# Designing a minibinder against an Aha1-like domain protein

The target was an Activator of Hsp90 ATPase homologue 1/2-like C-terminal domain-containing protein from Alphaproteobacteria.

Target sequence: MRYLILALMFFSAWTTPAQAQSGADEARVTKLESRAFSLSHQVELPASTSEVWAAITSDISGWWDHSFADTPARLFIKAQPGGAFYEYFDEAGQNGVVHARVIYAEADKRLVLDGPLGFNGHAVTIITTWELQPSEQKTRSILTARLSVSGVYQDGWDTALESVWAHFLSGRLKGYLEAGCRGGGPCAAFP

Starting binder: SKEKRERLKKRAKKLAEKLRERQRQGDYSLPTEEDLEEFFSPEDLESYEEAYSYLQYYAFIAQ

Structure prediction before any mutation:
């Protein structure tokens, strides 16, 4: 069993529980420190840039497997300025979540998202950039995903994001395309 | 498989809720080996990296 889990256990003594129990009308200002980190993940994919673009935009439910709903009625990236990465919990679209807004889209080349990607209610800014280049063979592509997180976050978020994004790109998207699937939606060859 | 992923997701959500409850009480420790064994079968843990990915998503991200 891997011990990646053990890295964070050694602090410690600052956790003295000195919380005063204020009355219902008392306001308390707590000053917080803003921090930042970035991560990147690069993967070579067995598909052209246009094929990869089609798989990572519009319906992505064939490979994007971490979602709020167990089976979202819609899991979608509308890749145009003013579009969104969103999830519907029901077919009518009455309930759901916006994971990010699309703030830049250039087909087959570059997508930039601005949004919490599920870290709802936290004081963070997350900018996600996906960039595509042809590999040496134009039937293959290199996808570079970058995330920049700034604000108030907990220890462990960087490790969680790194792991989950490696899973999405090197595990799921790559596997989807290797199975011959295209278009991003459900594919029998990659259940 | 789809069935395996749905099983791992369910078990990960249950453990994640336990971790989030600890976090609400000020305990930010990572899951113990006992926590993993309580919620994941030995078969699930043969796919440790996949199971852990769901756990990290639900414990830290999807809130």
């Amino acid at each position: 069993m891997r011990y990646l889990i053990l890295a964070l256990m050694f602090f410690s003594a600052w956790t003295t529980p000195a919380q005063a129990q204020s009355g219902a009308d008392e306001a308390r200002v707590t000053k917080l420190e803003s921090r930042a980190f970035s991560l990147s993940h690069q993967v070579e994919l067995p598909a052209s840039t246009s094929e990869v673009w089609a798989a990572i935009t519009s319906d992505i439910s064939g490979w994007w497997d971490h979602s709020f709903a167990d089976t979202p009625a819609r899991l979608f990236i509308k890749a145009q300025p003013g579009g969104a990465f969103y999830e519907y919990f029901d077919e009518a679209g009455q309930n759901g979540v916006v994971h990010a807004r699309v703030i830049y889209a250039e087909a087959d080349k570059r997508l930039v998202l601005d949004g919490p990607l599920g870290f709802n209610g936290h004081a963070v800014t997350i900018i996600t950039t996906w960039e595509l280049q042809p590999s040496e063979q134009k039937t293959r592509s290199i996808l570079t995903a970058r995330l920049s997180v700034s604000g108030v976050y907990q220890d462990g978020w960087d490790t969680a994001l790194e792991s989950v994004w490696a899973h999405f790109l090197s595990g799921r998207l790559k596997g989807y395309l290797e199975a011959g699937c295209r278009g991003g939606g459900p594919c029998a060859a990659f259940p | 498989s789809k069935e395996k992923r749905e099983r791992l997701k369910k078990r990960a959500k249950k453990l994640a809720e336990k971790l989030r409850e600890r976090q609400r009480q000020g305990d930010y420790s990572l899951p113990t080996e006992e926590d993993l064994e309580e919620f994941f079968s030995p078969e699930d843990l043969e796919s440790y990296e996949e199971a852990y990915s769901y756990l990290q998503y639900y414990a830290f991200i999807a809130q």

Every structure here was computed, and every verdict on binding comes from a prediction of the interface, not a measurement.

## The binder's fourth and first helices

Put simply, Y58E was predicted to make the binder hold the target far less tightly. Y58, on the binder's fourth helix, had hydrogen-bonded to the backbone of target S67, whereas the variant could not be docked with confidence. Trading an aromatic ring for a negative charge, near a target loop carrying D65 and D70, may have mattered more than that bond.

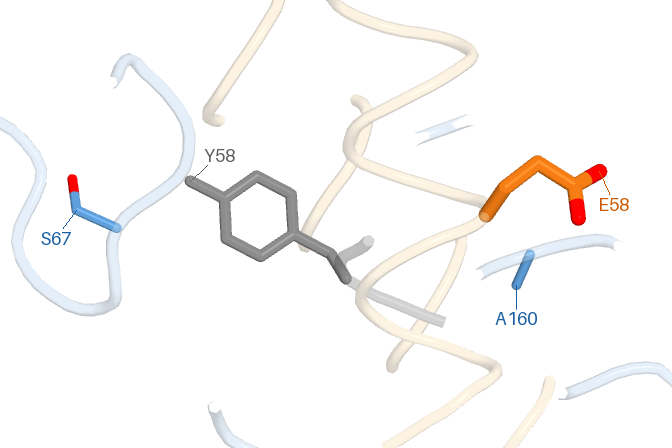
Y58E, overlaid on the earlier pose, near target S67 and A160, with the old side chain gray, the new one orange and target residues blue. Dashes in these pictures mark polar contacts in a single prediction; a bond that most other predictions lack is treated as absent in the text.

Engineered into the running best, still the starting design, Y48D greatly loosened predicted binding and left the pose uncertain. Y48 had no lasting contact with the target, so the contacts offer no explanation. Aspartate is a poor helix former and may have unsettled the fourth helix.

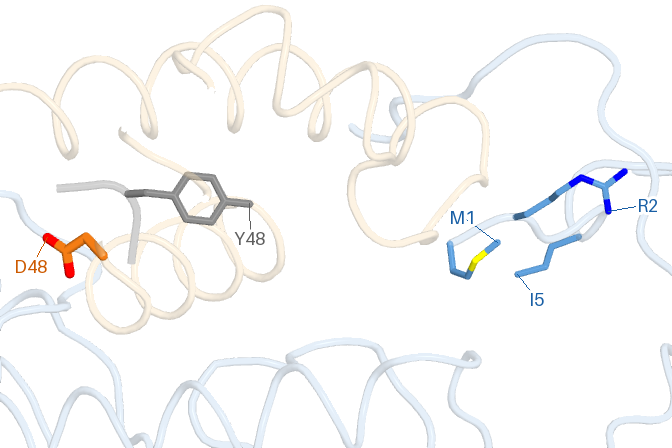
Y48D with target M1, R2 and I5.

The next change was K13F, and what followed was weaker predicted binding. K13, on the binder's first helix, had formed a salt bridge with target D70; the variant had no dependable pose. A bulky hydrophobic ring is probably a poor neighbor for that carboxylate.

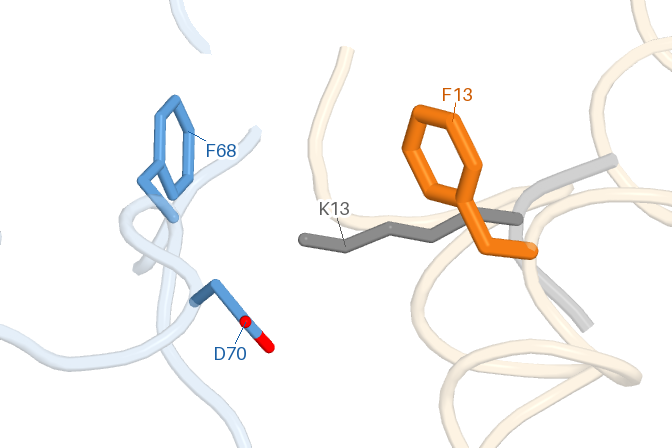
K13F with target F68 and D70.

What Q56L/I61R/A62H did to modelled binding was weaken it, leaving the binder's placement unresolved. Q56 had rested against target A160, A62 against F68, and I61 among G118, F119, L161 and V164. Arginine in that nonpolar patch is the natural suspect, but the three effects cannot be separated.

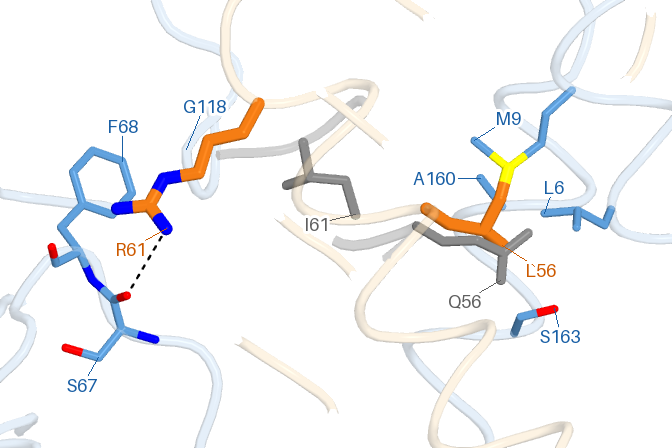
I61R and Q56L with target residues including F68, G118, A160 and S163.

I61Y on its own also weakened predicted binding and gave no reliable pose. Tyrosine is larger and flatter than isoleucine and carries a hydroxyl, so the patch around target F119 and V164 appeared to prefer the compact aliphatic shape.

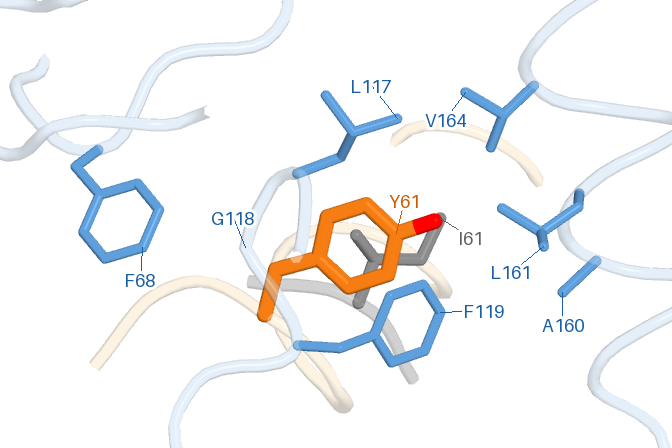
I61Y with target residues including G118, F119, L161 and V164.

With K9H/L30V/P31L, the binder was expected to hold on far less tightly, and no convincing complex emerged. K9 had hydrogen-bonded to the backbone of target D70, while loop residues L30 and P31 had no persistent target contacts. Either the shorter reach of histidine or a loop freed from its proline could have contributed.

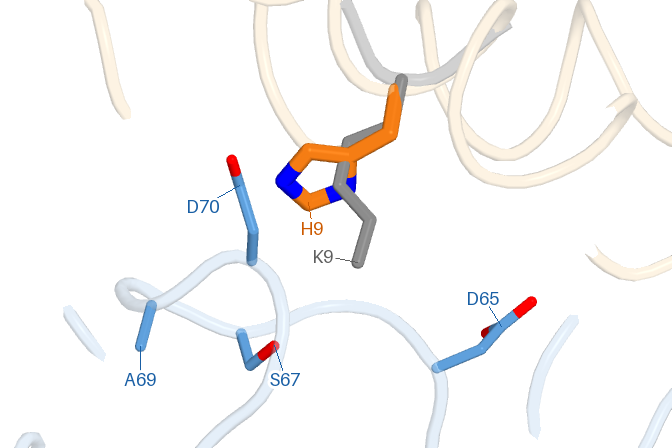
K9H, overlaid on the earlier pose, with target D65, S67, A69 and D70.

## The binder's tail, connecting loop and neighboring positions

Introduced at the binder's C-terminus, Q63R left predicted binding about where it was. Glutamine and arginine made the same backbone-to-backbone hydrogen bond with target G118. Because that bond uses no side-chain atoms, one long polar residue could plausibly stand in for another. The change was not kept.

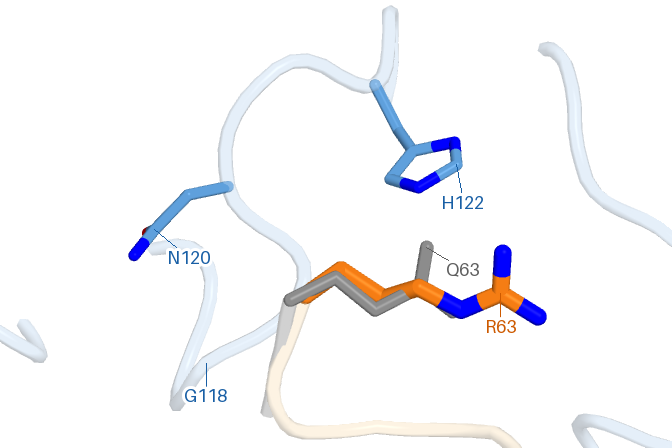
Q63R with target G118, N120 and H122.

The binder was then changed by K13R/L30F/F60T, and its modelled binding suffered, with no trustworthy pose. K13 had paired with target D70, L30 had made no regular contact, and F60 had lain against target A160. Arginine preserves the charge, whereas threonine gives up much nonpolar surface and suits helices poorly. That points toward F60T, though no variant isolated it.

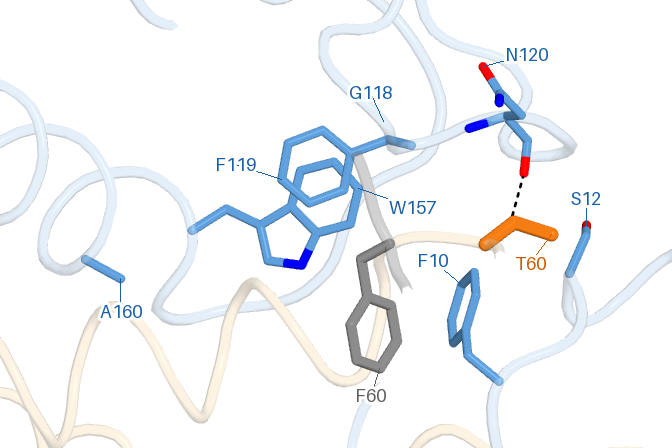
F60T with target residues including F119, W157 and A160.

What L45F did to predicted binding was weaken it sharply, again leaving the docking in doubt. L45 sat in the binder's third helix without consistently touching the target, so no interface contact accounts for this. The larger ring may have disturbed the binder's own core.

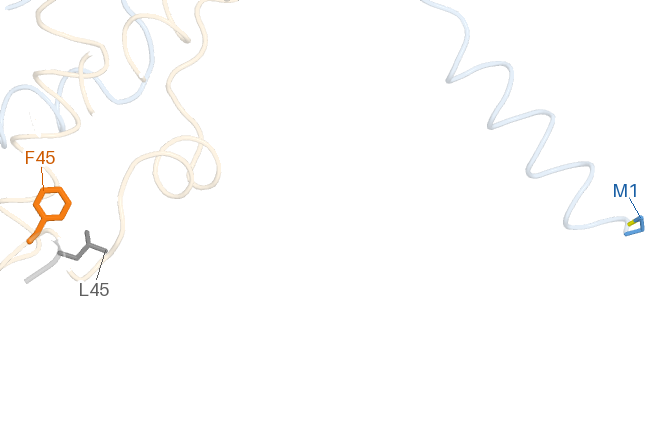
L45F with target M1.

L30Q, in the binder's loop, greatly strengthened predicted binding and became the running best. Where leucine had made no stable contact, glutamine only grazed target G156 and T159. More happened elsewhere: binder Y52 met target S163, Y57 exchanged target V164 for F68, and K9 and Y58 lost their hydrogen bonds to the target backbone. The gain may therefore have reflected a resettling of the interface more than anything glutamine itself gripped.

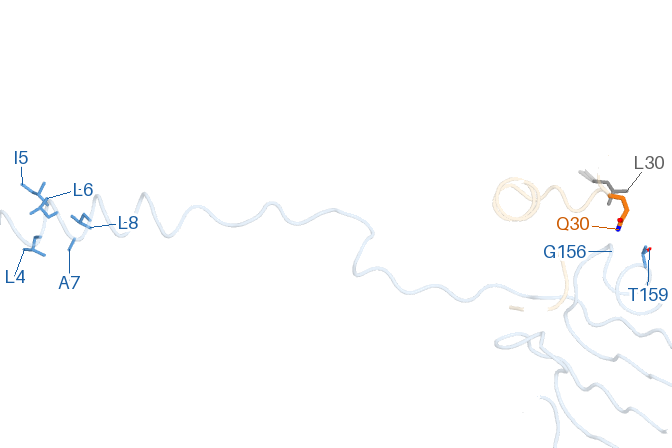
L30Q with target residues including G156 and T159.

Put simply, A62K made the binder stick more tightly in the prediction, and it was carried forward with Q30. Alanine had only leaned on target F68; lysine kept that contact and added a hydrogen bond to the F68 backbone. Lysine suits such a spot, with a hydrocarbon stem to lie against a ring and an amine to donate to a carbonyl. This apparently outweighed binder Y57 leaving F68 and I61 leaving G118.

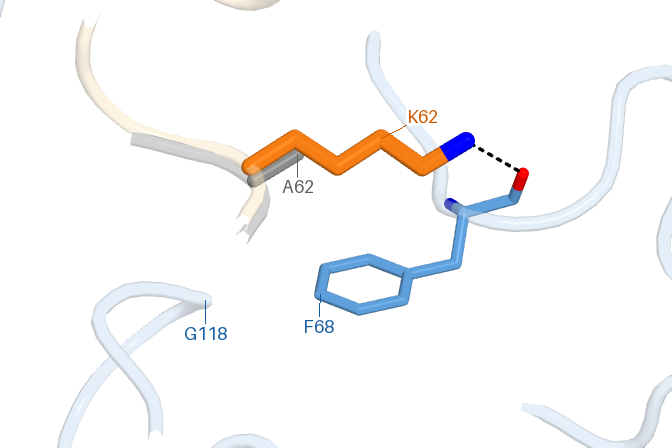
A62K with target F68 and G118.

Engineered into this running best, Q63L loosened computed binding. Q63 had by then nestled against target G118, F119, N120 and H122, with its backbone bond to G118 intact. Leucine kept only the contacts with N120 and H122 and lost the bond, suggesting that a nonpolar side chain can shift the backbone here. Binder Y57 gained a hydrogen bond to the backbone of target H66 and I61 regained G118, but these did not compensate.

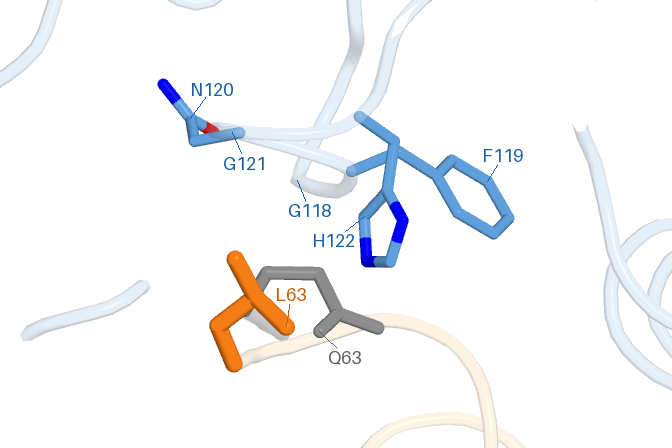
Q63L with the target loop from G118 to H122.

Next came Q30L/Q56M/Q63N, which enhanced predicted binding and became the running best, with K62 retained. The restored L30 lay against target T159, as Q30 had, while M56 kept the contact with A160 but gave up S163. N63 preserved the backbone bond to G118 and added hydrogen bonding with N120, involving the backbone of each residue. Binder I61 regained G118, and Y28 lost a hydrogen bond to target Q154.

The short asparagine amide seems well matched to this loop, although the credit belongs to the three changes together. Evidently the advantage over the start no longer required glutamine at position 30.

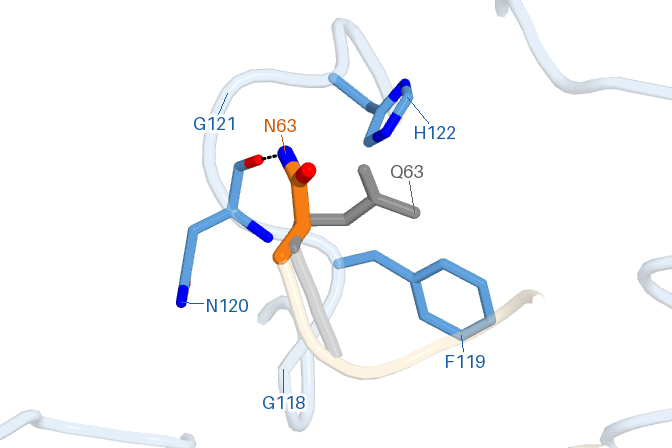
Q63N with target G118, F119, N120, G121 and H122.

## The helical faces and the edge of the interface

What K13Q did to predicted binding was leave it essentially as it was, and the running best kept its lysine. The salt bridge with target D70 dwindled to a glancing contact, while binder Y57 picked up target F68. In this background the charge pair looked dispensable, so the earlier cost of phenylalanine may have come from its bulk or hydrophobicity.

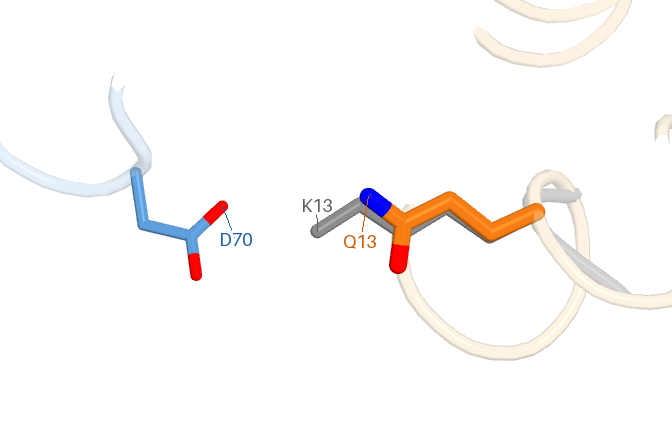
K13Q with target D70.

I61F, in the fourth helix, weakened modelled binding. Like isoleucine, phenylalanine touched target F119, A160 and V164, but it reached L161 in place of G118. Binder M56 gained target S163, while the N63 backbone lost its hydrogen bond to N120. The ring may have nudged the tail out of position. Together with I61Y, this suggested that shape mattered here as well as hydrophobicity.

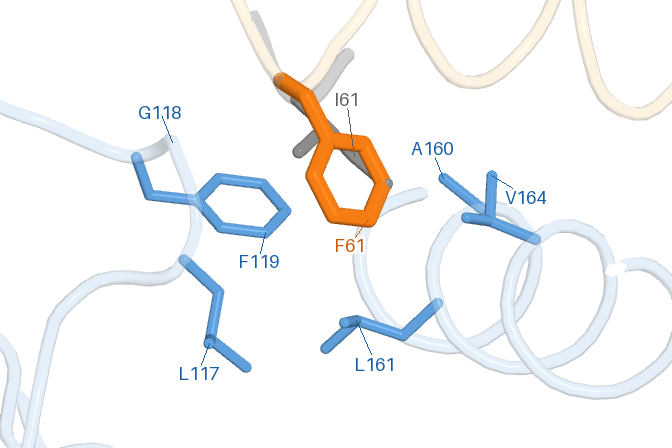
I61F with target residues including G118, F119, A160, L161 and V164.

With K9F/E50P/Y57I, the binder was predicted to stick far less tightly and found no well-defined pose. K9 had only brushed target D65, but E50 had lain against H167, and Y57 against H66 and S67. Proline could distort the main binding helix, and isoleucine cannot reproduce a tyrosine's broad face; their separate costs are unknown.

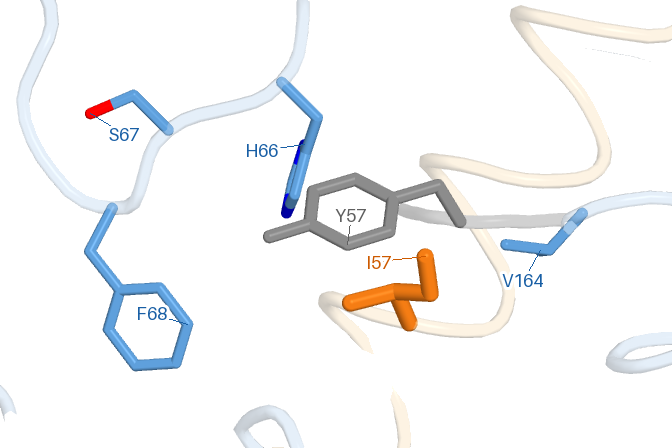
Y57I with target H66, S67, F68 and V164.

Built into the running best, K2W/R5M/L30K greatly loosened predicted binding, and the binder docked differently. K2 had skimmed target P191, while R5 had hydrogen-bonded to the P191 backbone and lain against R172 despite their like charges. Neither replacement kept a contact. K30 left target T159 for D65 and H167, forming a salt bridge with D65 and a hydrogen bond to its backbone. Attractive as those contacts looked, they belonged to a less favorable arrangement.

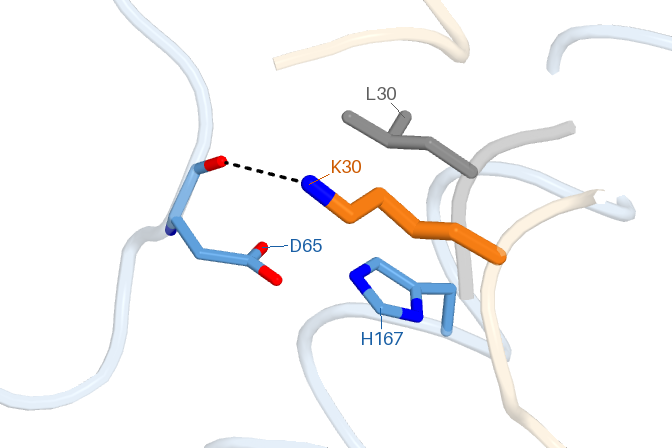
L30K with target D65 and H167, the old binder overlaid on the new pose.

The binder was changed by R5Y/S53Y/M56S, and predicted binding fell steeply, with no secure placement. R5 had met target R172 and P191, and M56 had covered A160. S53 had sat close against H167 while hydrogen-bonding to H66 through both its side chain and its backbone. Tyrosine may simply not fit that space, though the other changes could share the cost.

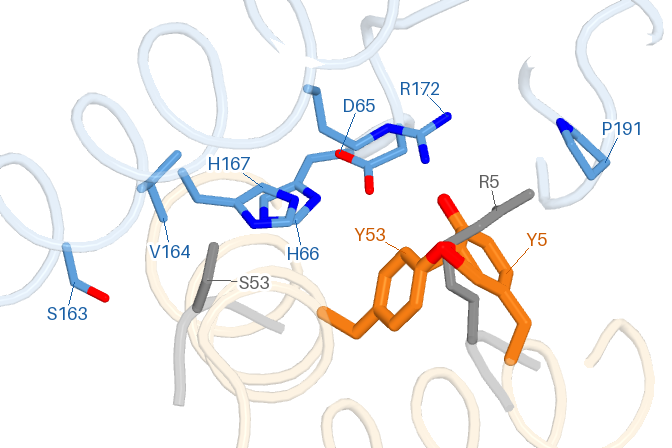
S53Y and R5Y, overlaid on the earlier pose, with target residues including H66, H167, R172 and P191.

## What the target wants

The best design overall came from the Q30L/Q56M/Q63N variant and differed from the start by Q56M/A62K/Q63N. It had a confidently modelled interface and far better predicted binding.

Final binder: SKEKRERLKKRAKKLAEKLRERQRQGDYSLPTEEDLEEFFSPEDLESYEEAYSYLMYYAFIKN

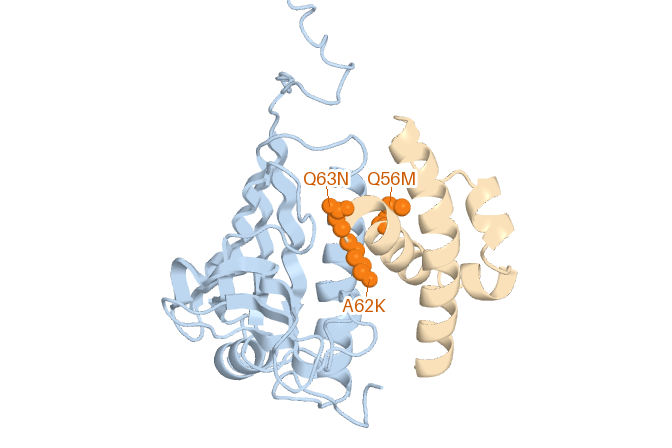
The whole final complex, with the target pale blue, the binder pale orange and side chains that differ from the start as orange spheres.

The predictions favored an interface carried by the binder's fourth helix and tail. The clearest preference was for aliphatic I61 against target G118, F119, A160 and V164, where both aromatic replacements did worse. Beside it, K62 offered a long hydrogen-bond donor to F68. Position 63 did best with a polar residue that preserved the backbone bond to G118, with asparagine also engaging N120.

Along the helix, the favored design placed nonpolar M56 and F60 over target A160, small polar S53 at H66, and the rings of Y54 and Y57 along D65 to S67. At the edge, R5 reached the backbone of P191. These assignments are less certain, since the residues were changed only in groups or not at all. Position 13 accepted lysine or glutamine near D70, and either leucine or glutamine at position 30 could meet T159.

The predictions argued against aromatic rings at positions 13 and 61, leucine at 63, and acidic replacements for Y48 or Y58. They also favored leaving L45 alone: like Y48, it had no lasting contact with the target, yet changing it carried a large predicted cost.